The starting design is a nanobody modelled against coenzyme PQQ synthesis protein D from Alphaproteobacteria, where it lies across several helices and a neighboring strand.

Target sequence: MLSTDIPCLPRGVRLHHDRIRNAWVLLAPERAITLDAVGHAILNEVDGARSFGEITSVLADRYDAPQDQIQKDSAGFLDALRSRRFLDVSE

Starting binder: QLQLVESGGGLVQAGGSLRLSCTASGSTDSMGWFRQGPGKEREFVAYIRIEYGTTYYADSVKGRFTISRDNAKNTLYLQMNSLKSEDTAVYYCAARTGPIDSDYVWGKGTRVTVSS

Modelled complex:
Amino acid sequence: MLSTDIPCLPRGVRLHHDRIRNAWVLLAPERAITLDAVGHAILNEVDGARSFGEITSVLADRYDAPQDQIQKDSAGFLDALRSRRFLDVSE
Amino acid sequence: QLQLVESGGGLVQAGGSLRLSCTASGSTDSMGWFRQGPGKEREFVAYIRIEYGTTYYADSVKGRFTISRDNAKNTLYLQMNSLKSEDTAVYYCAARTGPIDSDYVWGKGTRVTVSS
């Protein structure tokens, strides 16, 4: 994941709050994954328009954390979603 | 199976401090603290991603609570300062073994009571 990459949710993939589990999930038509609090916070900023650098800058400000740490955490998470086809990336 | 054991809860007066501990029986990708007050749903308190040490806090505890981890001991800490009566809850240690496709593993909880 590069700072200029633009992540987006593929068609049919969305965030959903599972009230029964009291957890956020990333839903696809025939599969889902459970998110931790950090995964939810990252994906909540993914809109298909902002770059990875813009997203991590927002998260660093929101959590009062070093941007380089936020970038490393977020890149690892988003790259894992990309490899599972829960995330698309463009430049 | 990953197991989490909390300790450090107790009775403390408002303005006081407590330190909670949580020892994990195996490797974790992330760990954190949640709490459940009387008649309330379990809520996020603080979280740490292990690889880079990035910390995350709920707004209600920022500046008062500090999460940290001793990697050698596989132990998570929550230093709670300037405690308020609103901080009264059962505090649960939680962990995940991967960034996706793992559920939270929960400890049994440790009770914190803040009296005025």
């Amino acid at each position: 994941m590069l700072s200029t990459d633009i992540p987006c949710l593929p068609r049919g993939v969305r965030l959903h709050h599972d009230r029964i589990r009291n957890a956020w999930v990333l839903l696809a038509p025939e599969r889902a994954i459970t998110l931790d609090a950090v995964g939810h916070a990252i994906l909540n900023e993914v809109d298909g328009a902002r770059s990875f650098g813009e997203i991590t800058s927002v998260l660093a400000d929101r959590y009062d954390a070093p941007q380089d740490q936020i970038q490393k955490d977020s890149a690892g998470f988003l790259d894992a979603l990309r490899s599972r086809r829960f995330l698309d990336v463009s430049e | 199976q990953l197991q989490l054991v909390e300790s450090g809860g107790g009775l403390v007066q408002a303005g006081g401090s407590l330190r909670l501990s949580c020892t994990a029986s195996g490797s974790t990708d992330s760990m954190g603290w949640f709490r459940q007050g009387p008649g309330k749903e379990r809520e996020f308190v603080a979280y740490i991603r292990i690889e880079y040490g990035t910390t995350y806090y709920a707004d209600s505890v920022k500046g008062r609570f500090t999460i940290s981890r001793d990697n050698a001991k596989n132990t998570l800490y929550l230093q709670m300062n300037s405690l308020k009566s609103e901080d009264t809850a059962v505090y649960y240690c939680a962990a995940r073994t991967g960034p996706i496709d793992s559920d939270y593993v929960w400890g049994k909880g440790t009770r914190v009571t803040v009296s005025s």

Residues are numbered sequentially along each chain, not by an antibody scheme. The binder's Tyr47, Arg96 and Tyr104 gather around target Asp36, while its Arg49 and Tyr56 reach target Val38 and Asp73. Binder Ile100 rests on a largely hydrophobic patch formed by the target's Ile33, Phe77, Ala80, Leu81 and Arg84.

All structures and outcomes here are computed rather than measured, so real binding may differ. Each round is compared with the baseline, the best design so far.

## Round 1

What happens when the binder takes Tyr47Pro, Tyr52Pro and Tyr104His?

Prediction: The design ranks far worse. Tyr47 lay against target Asp36 and Val38, Tyr52 against target Lys72 and Asp73, and Tyr104 hydrogen-bonded to the backbone of target Ala37. The variant cannot be placed reliably. Proline removes a backbone hydrogen-bond donor and may distort the binder, though no single replacement can be blamed.

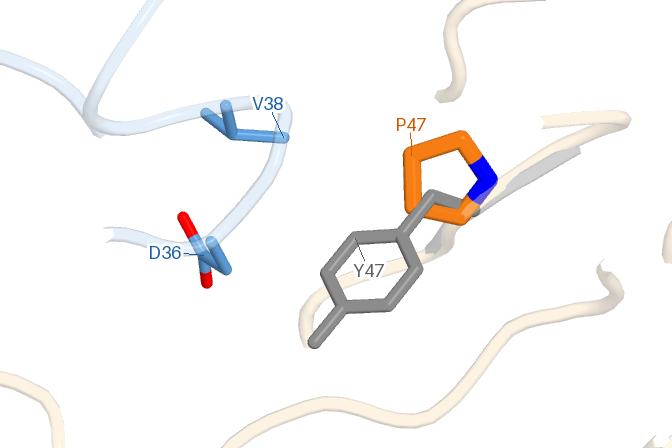
Tyr47Pro is laid onto the earlier pose, with the old side chain gray, the new one orange, and target Asp36 and Val38 blue. Dashes in these pictures mark polar contacts in a single prediction; the text follows the consensus of the predictions, so the two can differ.

## Round 2

How do Arg49Phe, Asp101Leu and Ser102Asn fare?

Prediction: They are strongly disfavored by the calculation, which finds no dependable binding arrangement. Arg49 contacted target Val38 and Asp73, Asp101 formed a salt bridge with target Arg84, and Ser102 grazed target Thr34. Hydrophobic side chains plausibly suit the charged neighbors poorly.

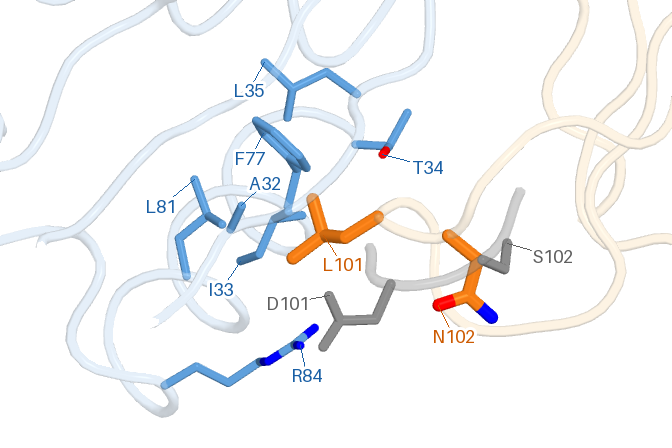
Asp101Leu and Ser102Asn appear with target Ile33, Thr34 and Arg84.

## Round 3

What follows from Thr54Asn with Asp103Thr?

Prediction: This is a much poorer predicted binder, with an uncertain placement. Thr54 only brushed target Gln69, Ile70 and Asp73, and Asp103 hardly reached target Thr34, so the contacts do not explain the loss.

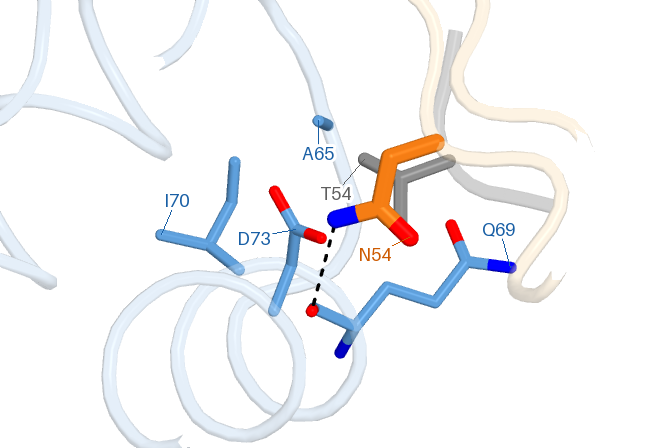
Thr54Asn is shown with target Gln69, Ile70 and Asp73.

## Round 4

Do Thr54Lys, Thr55Arg and Ile100Tyr help or hurt?

Prediction: They are expected to hurt greatly, and no clear pose emerges. Both threonines made only marginal contact, whereas Ile100 sat on the hydrophobic patch around target Phe77. Tyrosine may be too bulky there, although the added positive charges could also matter.

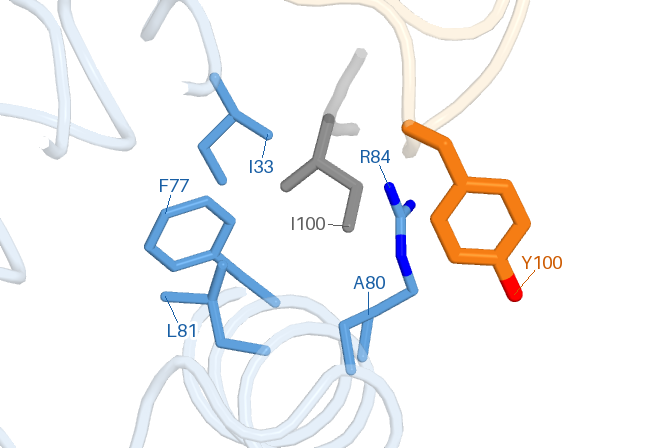
Ile100Tyr is overlaid on the earlier pose beside target Ile33, Phe77 and Leu81.

## Round 5

Where does Arg96Asn with Tyr104Thr rank?

Prediction: It ranks better and becomes the baseline. Arg96 had a salt bridge to target Asp36 and a hydrogen bond to the backbone of target Thr34; Asn96 simply rests against that aspartate. Thr104 gives up the tyrosine's contacts with target Asp36 and Ala37. Meanwhile, target Asp73 trades contact with binder Tyr52 for binder Thr54.

Lost bonds do not explain a gain, but smaller side chains may let the binder settle differently.

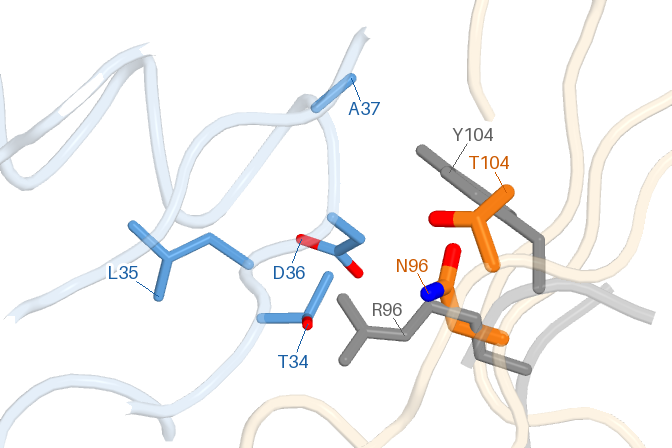
Arg96Asn and Tyr104Thr are drawn with target Thr34, Leu35, Asp36 and Ala37.

## Round 6

What do Gly53Arg and Asp101Ser do to this baseline?

Prediction: The variant is inferior by the score. Arg53, like the glycine, only skims target Gln69. Ser101 gains a backbone hydrogen bond with target Thr34 but loses the aspartate's contact with target Ile33 and salt bridge to target Arg84, perhaps a poor exchange.

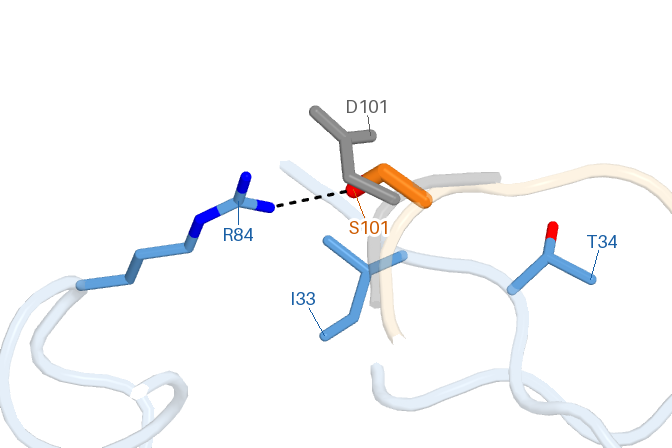
Asp101Ser appears beside target Ile33, Thr34 and Arg84.

## Round 7

How does the binder respond to Gly53Pro, Tyr56Leu and Gly98Ile?

Prediction: It ranks far worse. Leu56 still meets target Val38 and Tyr63, but lacks the tyrosine's contact with target Ile70 and hydrogen bond to target Asp73. Binder positions 53 and 98 make little or no contact either way. The lost ring and hydroxyl are a likely cause, though replacing flexible glycines could also strain the loops.

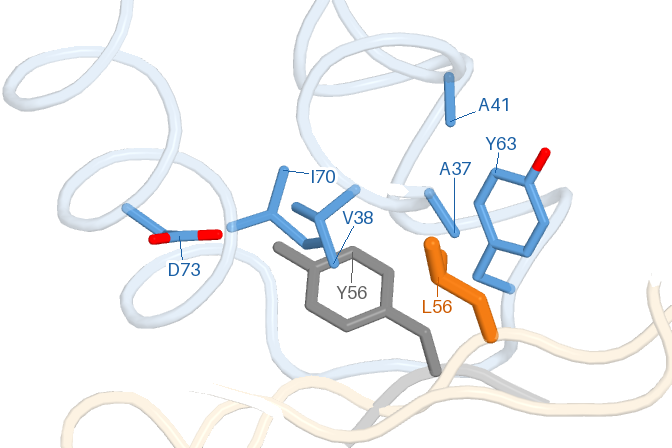
Tyr56Leu is shown among target Val38, Tyr63, Ile70 and Asp73.

## Round 8

What comes of Tyr52Phe, Thr54Ile and Asp101Gly?

Prediction: The calculation strongly disfavors them and yields no trustworthy pose. Tyr52 leaned on target Lys72, Thr54 hydrogen-bonded to target Asp73, and Asp101 paired with target Arg84. The new side chains cannot make those polar bonds, which may contribute.

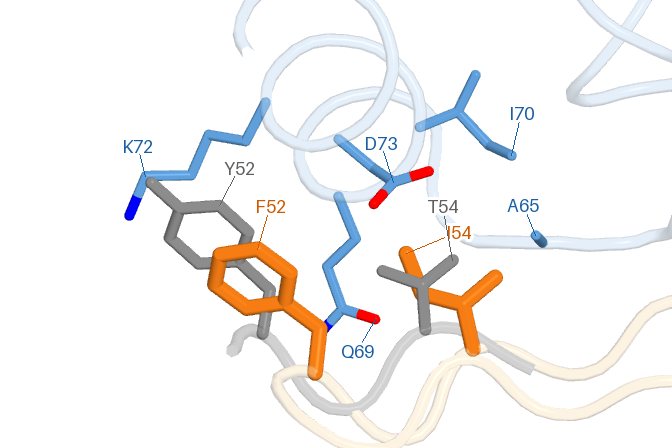
Thr54Ile and Tyr52Phe appear with target Gln69, Lys72 and Asp73.

## Round 9

How does Asn96Val with Pro99Val compare?

Prediction: It ranks about the same, and the baseline stays. Val96 touches target Asp36 as the asparagine did, and Val99 packs against that residue, which the proline only grazed. Elsewhere, target Asp73 gains a salt bridge from binder Arg49 but loses its hydrogen bond with binder Thr54, so gains and losses may cancel.

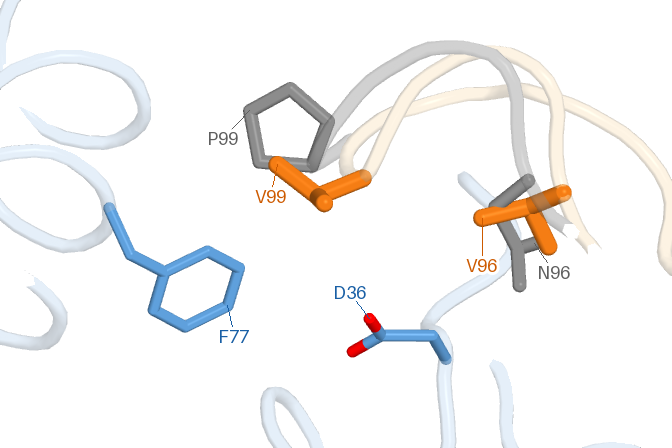
Pro99Val and Asn96Val are drawn with target Asp36 and Phe77.

## Round 10

What does Gly98Ser do alone?

Prediction: The design is essentially level by the score and is not kept. Glycine scarcely reached target Asp36 and serine has no lasting contact, suggesting that a small side chain is tolerated here.

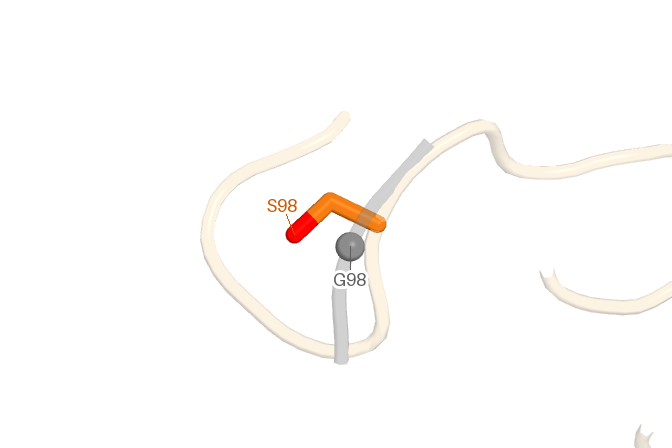
Gly98Ser is shown with no target residue near enough to draw.

## Round 11

What is the effect of Arg49Asn, Thr54Ile and Ser102Asp?

Prediction: They give a far poorer predicted binder that cannot be positioned with confidence. In the baseline, Arg49 forms a salt bridge with target Asp36, Thr54 hydrogen-bonds to target Asp73, and Ser102 brushes target Thr34. Removing a positive charge and adding a negative one probably suits this acidic site badly.

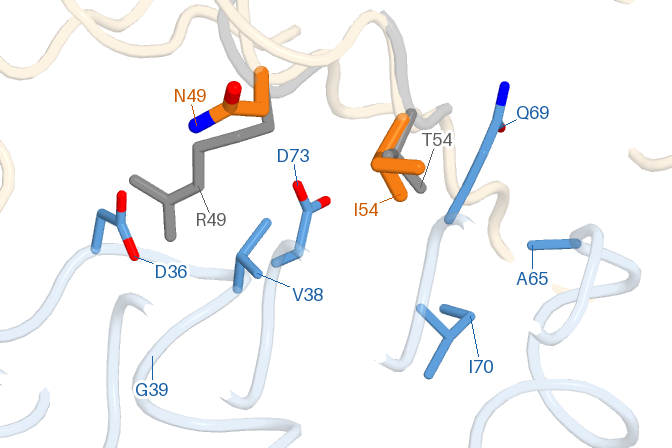
Thr54Ile and Arg49Asn are laid onto the earlier pose near target Asp36, Val38 and Asp73.

## Round 12

Is Pro99Ile favored or disfavored?

Prediction: It is favored by the calculation and carried forward. Proline lightly touched target Asp36 and Phe77; isoleucine lightly touches target Gly76, Phe77 and Ala80. Binder Trp106 gains contact with target Asn22, and binder Asp29 no longer lies near the like charge of target Asp36, though binder Ile100 loses target Ile33. With such faint direct contacts, the benefit may come from the loop resettling.

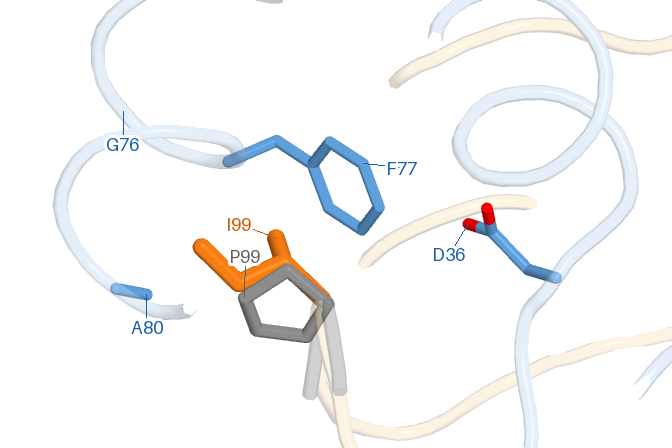
Pro99Ile appears with target Asp36, Gly76, Phe77 and Ala80.

## Round 13

Where do Ile50Gly, Thr55Lys and Asn96Val leave the design?

Prediction: It is superior by the score, and all three enter the baseline. Their own contacts change little: position 50 has no steady partner, Lys55 grazes target Ala65, and Val96 stays against target Asp36.

The gain may be indirect. Binder Tyr47 now hydrogen-bonds to target Asp36, binder Arg49 forms a salt bridge with target Asp73, and binder Tyr57 makes a backbone hydrogen bond with target Tyr63. Binder Thr54, however, loses its hydrogen bond.

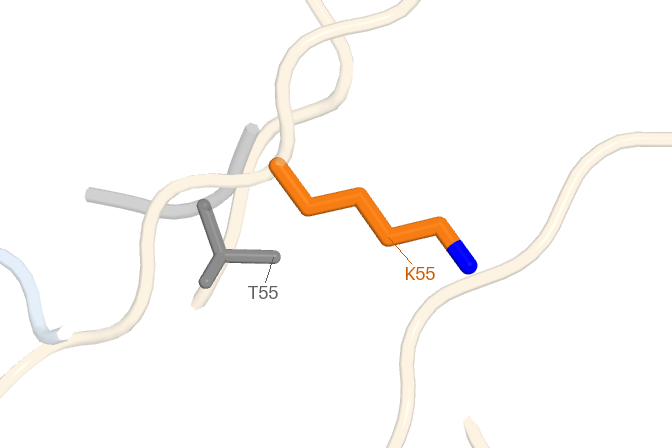
Thr55Lys is shown without target residues, none being close enough to draw.

## Round 14

What about Asp29Ala, Gly98Ser and Asp103Tyr?

Prediction: Together they are expected to help, and they are kept. Asp103 had a salt bridge to target Arg21; Tyr103 hydrogen-bonds to that arginine and lies against it and target Ala23 and Thr34. Binder positions 29 and 98 have no steady contact before or after. The broader reach of the ring is a plausible reason, although it is not tested alone.

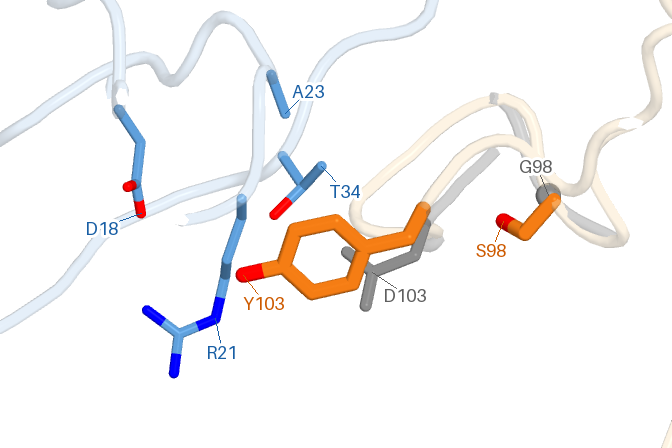
Asp103Tyr and Gly98Ser appear with target Arg21, Ala23 and Thr34.

## Round 15

How do Thr54Leu, Ile100Tyr and Tyr103Asp perform?

Prediction: The combination ranks far worse. Leu54 loses target Ile70. Tyr100 keeps target Phe77 and Ala80 but loses Ile33, Leu81 and Arg84, suggesting that the ring fits this patch poorly. Asp103 restores the salt bridge to target Arg21 but gives up the tyrosine's packing. Any of these losses could matter.

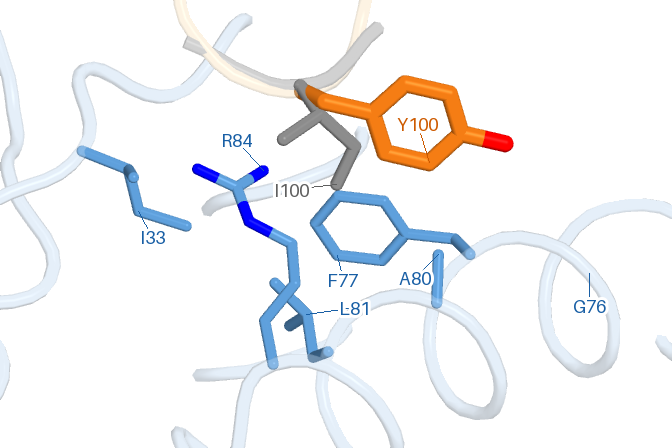
Ile100Tyr is drawn with target Ile33, Phe77, Ala80, Leu81 and Arg84.

## Round 16

What happens with Arg49Tyr by itself?

Prediction: It is expected to hurt severely. Arginine formed salt bridges with both target Asp36 and Asp73 and reached target Phe77. Tyrosine still touches both aspartates and target Val38, but carries no charge, and binder Phe34 and Phe44 lose contacts too. This isolated replacement suggests that filling the space is not enough without the positive charge.

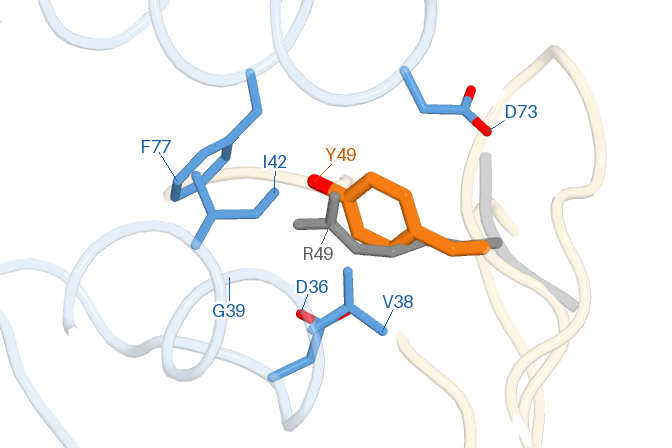
Arg49Tyr is shown with target Asp36, Val38, Asp73 and Phe77.

## Round 17

How are Tyr47Trp, Ser102Asp and Tyr103Asn judged?

Prediction: The variant is markedly inferior by the score. Trp47 preserves the contacts with target Asp36 and Val38, and position 102 remains peripheral. Asn103 only skims target Arg21 and Thr34, where tyrosine packed closely. That loss may contribute, as may the bulkier tryptophan, since binder Phe44, Thr54 and Tyr56 also shed packing.

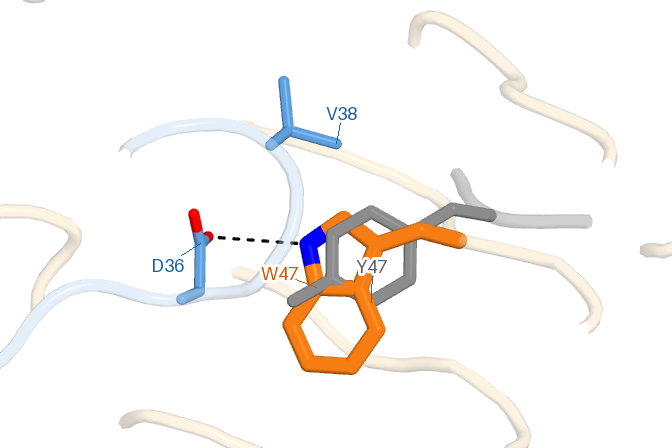
Tyr47Trp appears beside target Asp36 and Val38.

## Round 18

What results from Ile100Leu, Asp101Ile and Ser102Asn?

Prediction: The set is heavily disfavored by the calculation. Leu100 retains target Ile33, Phe77 and Leu81 but misses Ala80 and Arg84. Ile101 loses the aspartate's hydrogen bonds to the backbone of target Thr34, while Asn102 stays marginal. Binder Tyr103 also loses packing, so the whole loop may sit less snugly.

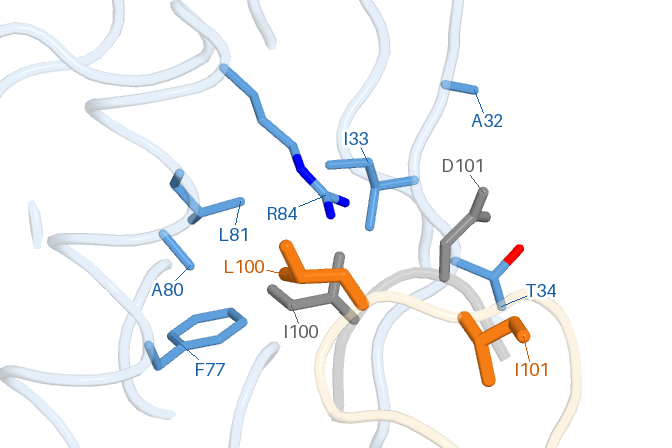
Ile100Leu and Asp101Ile are drawn with target Ile33, Thr34, Phe77 and Arg84.

## What the predictions favor

The best design is the baseline from round 14, which ranks far better than the start and has a confidently predicted interface. It carries Asp29Ala, Ile50Gly, Thr55Lys, Arg96Val, Gly98Ser, Pro99Ile, Asp103Tyr and Tyr104Thr.

Final binder: QLQLVESGGGLVQAGGSLRLSCTASGSTASMGWFRQGPGKEREFVAYIRGEYGTKYYADSVKGRFTISRDNAKNTLYLQMNSLKSEDTAVYYCAAVTSIIDSYTVWGKGTRVTVSS

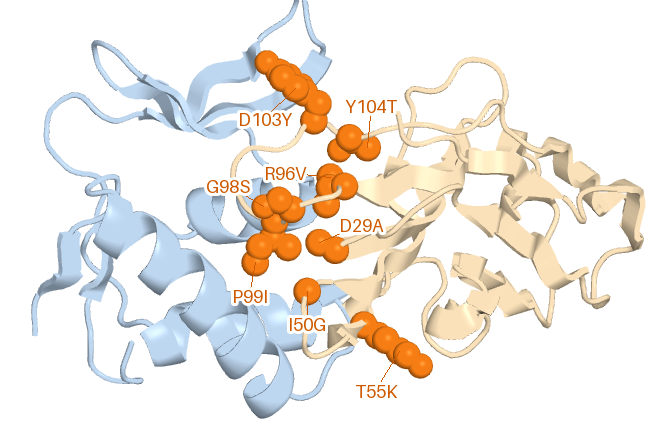
The final complex shows the target in pale blue and the binder in pale orange, with side chains that differ from the start as orange spheres.

Single replacements give the clearest evidence: the predictions favor a positively charged Arg49 between target Asp36 and Asp73, and isoleucine over proline at binder position 99.

The remaining preferences are inferred from combined replacements. They favor binder tyrosines that both pack and hydrogen-bond: Tyr47 at target Asp36, Tyr56 at target Asp73, and Tyr103 at target Arg21. They also favor a branched, hydrophobic Ile100 on the patch around target Phe77, a polar Asp101 along the backbone of target Thr34, a compact Thr54, and smaller side chains than the original ones at binder positions 96 and 104.

The calculation argues against removing the charge at binder position 49, putting tyrosine at 100, introducing proline at 47, 52 or 53, or trading the polar groups at 54 and 101 for hydrophobic bulk.